Scientist: The target is the Ecp2 effector protein domain-containing protein from Hypsizygus marmoreus.

Target sequence: MKLFTTILLSLSTLVLNVQGSAVSPSPLPSFVSVENVSREFNGNATSVNKRAGTEIVTCYNAGTRVDRGPSTSSIDDFCNRFKGQTLSNGQNVANRYDWGTFTILVSAEAINGCSFTIDGNCNRLLRKPVDECNTRGENGKQGGFVRDLCGQWRYDPGSNGSDY

Starting minibinder: NKKMSEEEIEELIEALVEFIKEYKKALESEDPKPNLKKADEAMKAAQEIAKEYLSPEERNAIMEILEDALENGKEDELPDELKEFLKEVQ

In silico complex, binder last:
């Protein structure tokens, strides 16, 4: 009886696992609100962005510590909102994600006289400081940025509330 | 449009080569911040020249040349490649 039941549950689990792959874990955190804090800049350019092998990660080692989950959720939302937007040199797009007791700033900036369009590399680049910094565990993330030749991609946990 | 003098072309190339030199040092460093600062200074010098003479598209093309040189270890070929490009677009 137990072995027969286990076999049936395994087959049902296999079928449900195909459907269940569309269902995320229910306790995924979600942010409370998002504020666009982009720096307006009237730029006029188009470009192709090439970033392979030239990326430099810089870590923050002070400030607010947050979990990886809120960090990647904020990054995914940011990249989805700004996909297809072209940045000219000096132009910055940024969102501040309010998670209740902390915030997460996510931004992209065109640097070095370049222009580029935010594309699928957004998620990969912004995860580099998440996963390459503060590596004593999965959590306790203090942020950082990655710079390629044309872009600076920043992720910065902060305190929730007014500075003064 | 105004055209660069040979001196301005050489100054631009020198600044871009210095940028790549310091950027490569940053790539190889555990603490990249000092080399990124020197790279930023070199790029600011390059852009003081480029802003009067080059379109955004031409500046992006230069950055593609720099990226290709870093990826393929061809930094020694940069001065000649940059000079050829700058003469073509001027």
């Amino acid at each position: 009886m137990k072995l027969f039941t286990t076999i049936l549950l395994s087959l049902s689990t296999l079928v449900l696992n195909v459907q269940g792959s569309a269902v995320s874990p229910s306790p995924l955190p979600s942010f409370v609100s998002v504020e666009n804090v982009s720096r307006e800049f009237n730029g006029n350019a188009t470009s192709v962005n090439k970033r392979a092998g030239t990326e430099i990660v810089t870590c923050y080692n002070a400030g607010t510590r947050v979990d990886r989950g809120p960090s990647t959720s904020s990054i995914d939302d940011f990249c989805n909102r700004f996909k297809g937007q072209t940045l000219s040199n000096g132009q910055n797009v940024a969102n501040r994600y309010d998670w209740g007791t902390f915030t997460i700033l996510v931004s992209a900036e065109a640097i070095n006289g370049c222009s580029f369009t935010i594309d699928g590399n957004c998620n990969r680049l912004l995860r580099k400081p998440v996963d390459e910094c503060n590596t004593r565990g999965e959590n306790g993330k203090q942020g950082g940025f990655v710079r390629d030749l044309c872009g600076q991609w920043r992720y910065d946990p902060g305190s929730n509330g007014s500075d003064y | 449009n105004k055209k660069m003098s040979e001196e301005e072309i050489e100054e631009l190339i020198e600044a871009l080569v210095e940028f790549i030199k310091e950027y490569k040092k940053a790539l190889e460093s555990e603490d990249p911040k000092p080399n990124l600062k020197k790279a930023d200074e070199a790029m600011k010098a390059a852009q003081e020249i480029a802003k009067e003479y080059l379109s955004p598209e031409e500046r992006n093309a230069i950055m593609e040349i720099l990226e290709d040189a870093l990826e393929n270890g061809k930094e020694d070929e940069l001065p000649d490649e940059l000079k050829e490009f700058l003469k073509e677009v001027q």

Colleague: All structures here, and all verdicts on whether binding improves, worsens or holds, are computed rather than measured.

Scientist: The first step combines binder replacements M43L and E67D. M43, in helix 2, rests against target N112. E67, in helix 3, touches target K50 and L149 and hydrogen-bonds to the target's R51 backbone. What happens?

Colleague: A large predicted loss, with no reliable bound arrangement. Branched leucine may fit poorly where flexible methionine sits, or aspartate may be too short, but the effects can't be separated.

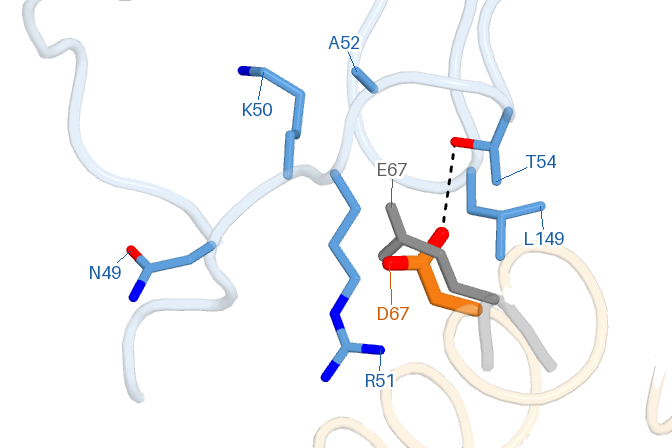
E67D near target K50, R51 and L149, with the old side chain gray, the new one orange and target residues blue. The close-ups each come from a single predicted structure, whose polar contacts are dashed; only those that persist from model to model count as bonds in the text.

Scientist: And D40S with E57D? D40, in helix 2, forms a salt bridge with target R147, while E57, in helix 3, grazes target T46.

Colleague: The pair is predicted to be strongly deleterious, leaving the docking uncertain. Uncharged serine can't form that salt bridge, a plausible cause, though E57D may contribute.

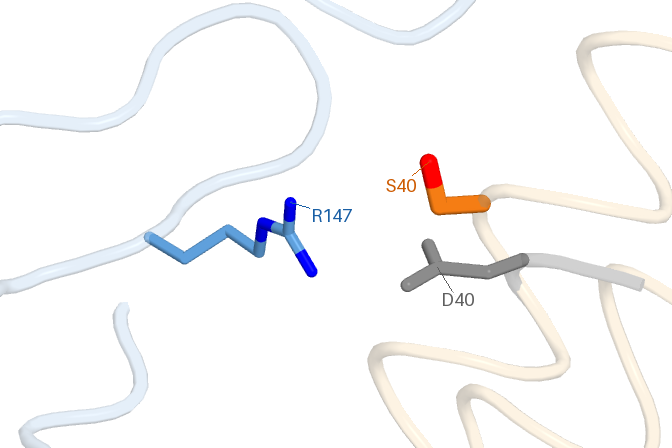
D40S beside target R147.

Scientist: What about E71I? This helix 3 glutamate only brushes target A52.

Colleague: It brings a large predicted loss and no dependable complex. So faint a contact doesn't explain that.

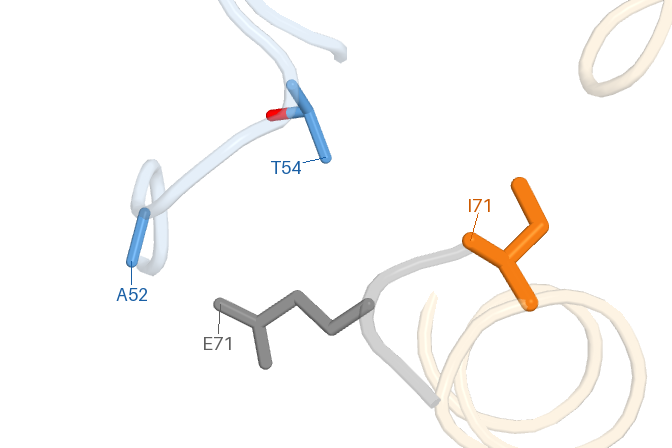
E71I superimposed on the parent's pose, near target A52 and T54.

Scientist: Y23H changes helix 1. The tyrosine hydrogen-bonds to the target backbone at T54 and R147 and lies against target T54, I56 and L149.

Colleague: That is predicted to be roughly neutral, so the starting design remains the parent. Histidine keeps the bond to T54, though not to R147, and touches target I56, D148 and L149, while binder L70 loses contact with L149. Another ring that can hydrogen-bond apparently does enough of tyrosine's job.

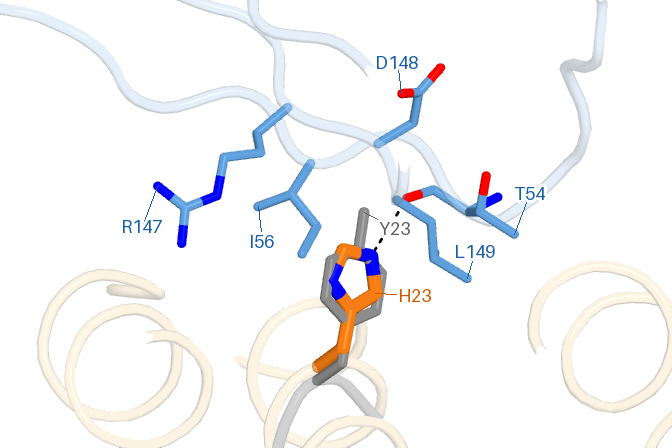
Y23H among target T54, I56, R147, D148 and L149.

Scientist: How about P56E with E67A, both in helix 3? Binder P56 has no consistent partner, and E67 has those contacts with target K50, R51 and L149.

Colleague: A predicted gain, and this becomes the parent. E56 meets target A45, and A67 sits against target R51. Binder R59 gains a hydrogen bond to the target's G113 backbone, and binder N60 gains bonds to target T46 and S115. Helix 3 may be better seated, although neither replacement can be credited alone. Evidently position 67 can do without glutamate here.

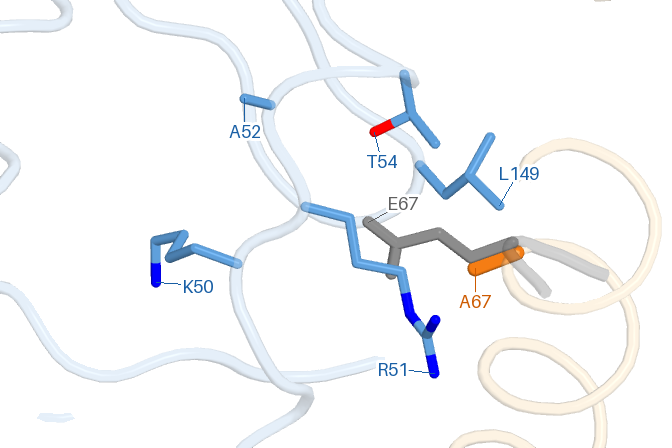
E67A near target K50, R51 and L149.

Scientist: From that parent, what does Q47K do? This helix 2 glutamine hydrogen-bonds to the backbone of target N112.

Colleague: The predicted loss is large, and no convincing placement emerges. Lysine can donate hydrogen bonds, but its length and charge may not suit a spot occupied by a neutral amide.

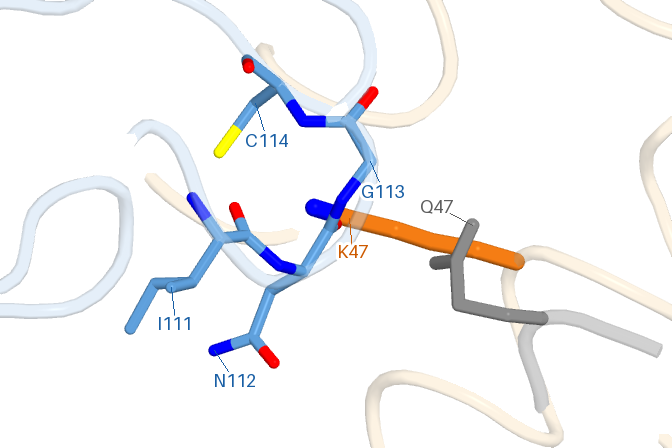
Q47K overlaid on the parent's pose, beside target N112 and G113.

Scientist: And Y23I, replacing the ring that bonds to the target's T54 and R147 backbone and covers its I56 and L149?

Colleague: Isoleucine is predicted to be highly deleterious, with the bound position unresolved. Unlike tyrosine and histidine, it has neither a flat ring nor a polar side-chain group, which suggests that hydrophobicity alone is insufficient here.

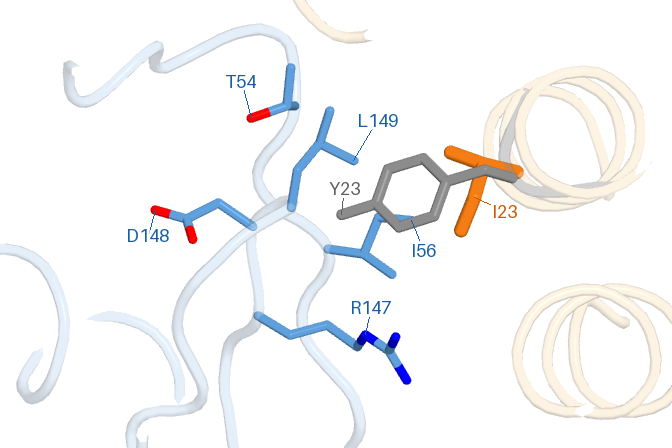
Y23I placed on the parent's pose, among target T54, I56, R147 and L149.

Scientist: Next come K33F and E56D. K33, in helix 2, leans on target T58, and binder E56 on target A45.

Colleague: Together they give a predicted loss. F33 finds no lasting partner and D56 just skims target N44 and A45, although binder E71 now touches target R51. Both replacements weaken a contact, so either could be responsible.

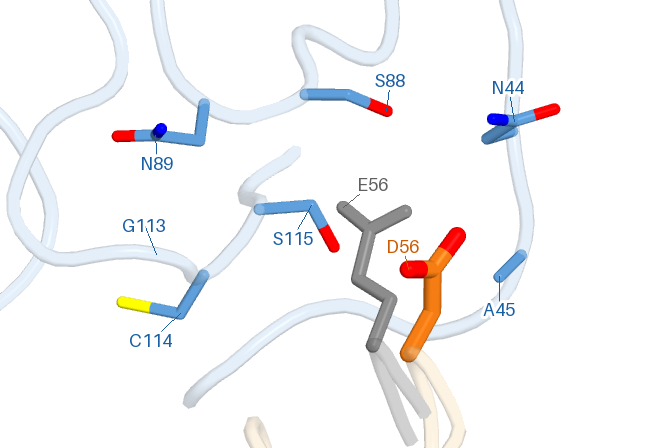
E56D near target N44, A45, S88 and S115.

Scientist: What of Q47V with R59F? Both original residues hydrogen-bond to the target backbone, Q47 at N112 and R59, from helix 3, at G113.

Colleague: That combination is predicted to be strongly deleterious. V47 hardly reaches target N112 and G113, while F59 rests on G113. Neither side chain can hydrogen-bond, so this target loop probably loses polar partners it needs, though each replacement's share is unknown.

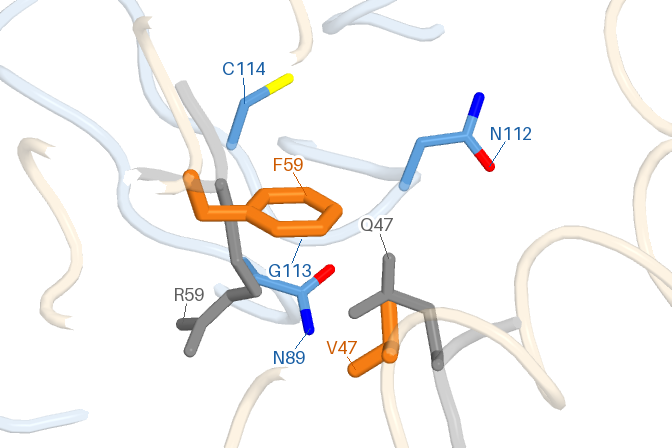
R59F and Q47V beside target N89, N112, G113 and C114.

Scientist: Then N60V? This helix 3 asparagine hydrogen-bonds to target T46 and S115, including their backbones, and touches target V48 and C114.

Colleague: There is a predicted loss. Valine retains only the V48 contact. Binder R59 also loses its bond to target G113, and binder M63 its contact with target C150. The amide, able to both donate and accept hydrogen bonds, seems to hold its neighbors in place too.

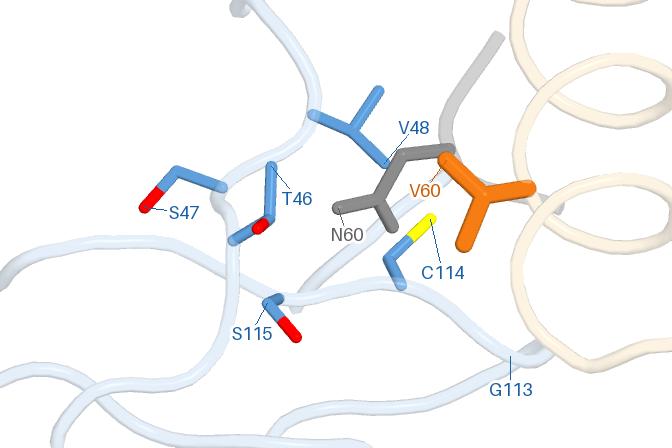
N60V near target T46, V48, C114 and S115.

Scientist: Suppose Y23I comes with D68E. Y23 has its contacts around target T54, I56, R147 and L149, and D68, in helix 3, makes a salt bridge with target R51.

Colleague: The result is a large predicted loss, without a trustworthy binding mode. Y23I does that alone, so we learn little about D68E, except that it offers no rescue.

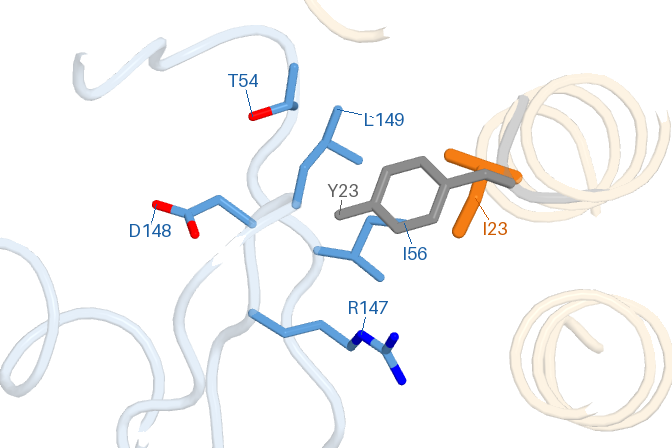
Y23I mapped onto the parent's pose, near target T54, I56, R147 and L149.

Scientist: What about P32S? That helix 2 proline sits against target I56.

Colleague: It is predicted to be beneficial and is carried into the new parent. Serine makes only a glancing contact with I56, and binder N60 loses a hydrogen bond to target T46, so contacts don't account for the gain. Perhaps removing the rigid proline lets the helix settle differently.

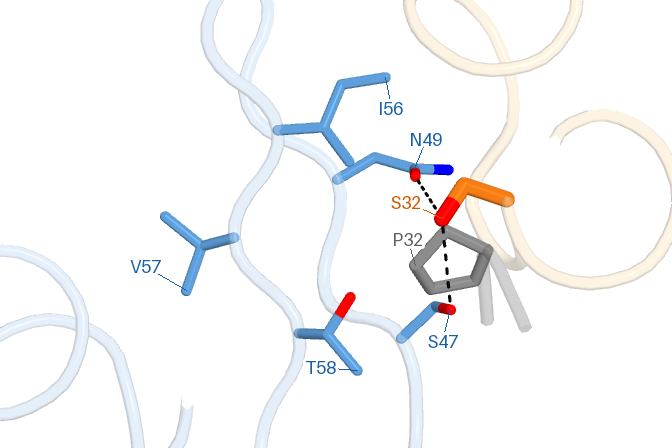
P32S near target I56, V57 and T58.

Scientist: And K2L with E64Q? Neither K2, in a loop, nor E64, in helix 3, touches the target consistently.

Colleague: They are predicted to be about neutral, and the parent stays. L2 still has no steady contact, and Q64 merely brushes target V48 and N49. Both positions seem peripheral.

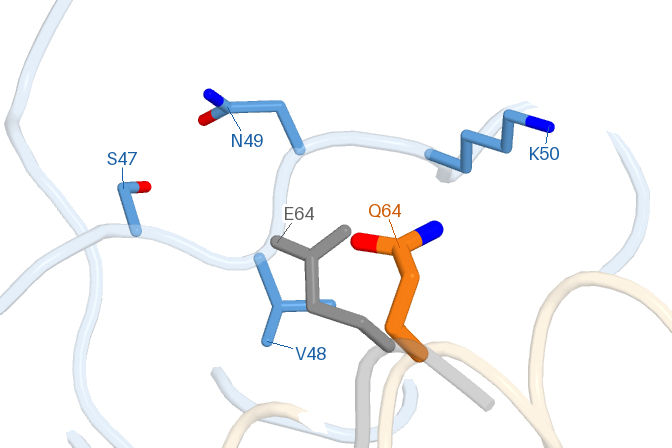
E64Q near target V48 and N49.

Scientist: How does L70I fare? This helix 3 leucine nestles against target T54 and L149.

Colleague: A large predicted loss follows, with no credible docked structure. Isoleucine is the same size but branches closer to the backbone, so shape may matter here. It also favors helices less.

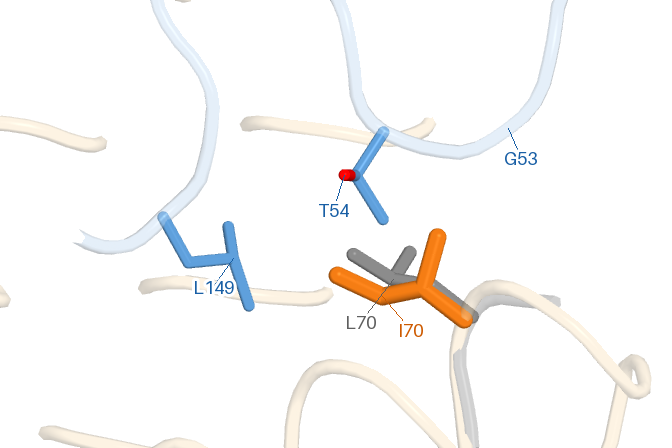
L70I superimposed on the parent's pose, near target G53, T54 and L149.

Scientist: And Q47L? The glutamine lies against target N112 and hydrogen-bonds to its backbone.

Colleague: Leucine is predicted to be severely deleterious, and the complex becomes uncertain. It offers similar bulk but no polar tip. Alongside the lysine and valine variants, this suggests the site favors glutamine's neutral amide and reach.

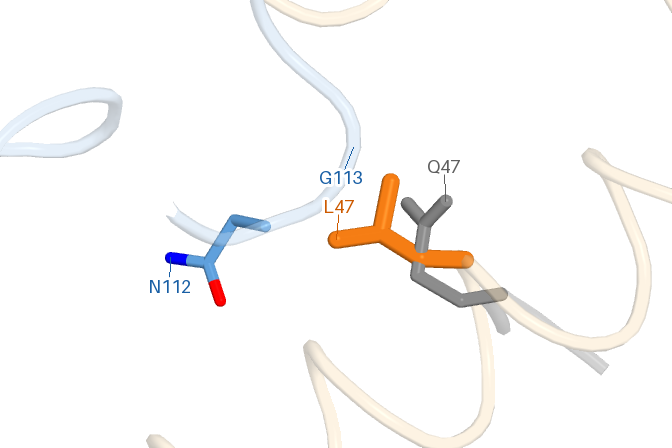
Q47L overlaid on the parent's pose, beside target N112 and G113.

Scientist: Which design is best overall?

Colleague: The one carrying P32S, P56E and E67A, a large predicted gain over the start, with a confidently modelled interface.

Its sequence is: NKKMSEEEIEELIEALVEFIKEYKKALESEDSKPNLKKADEAMKAAQEIAKEYLSEEERNAIMEILADALENGKEDELPDELKEFLKEVQ

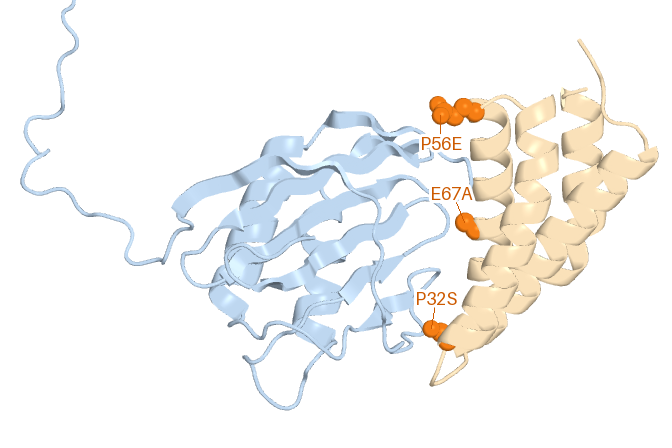
The final complex, with the target pale blue, the binder pale orange and side chains that differ from the start as orange spheres.

Scientist: So what does this target want from a binder?

Colleague: The predictions favor a hydrophobic patch with well-placed polar partners. Binder F19, Y23, L27, L36 and L70 together cover target T54, I56 and L149. Position 23 appears to need a hydrogen-bonding ring, tyrosine or histidine, and position 70 prefers leucine. Binder D40 supplies a negative charge for target R147, though it is never varied alone.

Along the target's N112 to S115 stretch, binder M43 and M63 provide packing, while Q47, R59 and N60 hydrogen-bond to the backbone. The amides at 47 and 60 have the clearest support. Binder E56 bonds to target S88 in the final model, and its arrival with A67 is favored, as is serine over proline at 32.

The predictions argue against isoleucine at 23, 70 or 71, lysine or leucine at 47, and valine at 60. Above all, they discourage trading a side chain that hydrogen-bonds to the target's backbone for a purely hydrophobic one.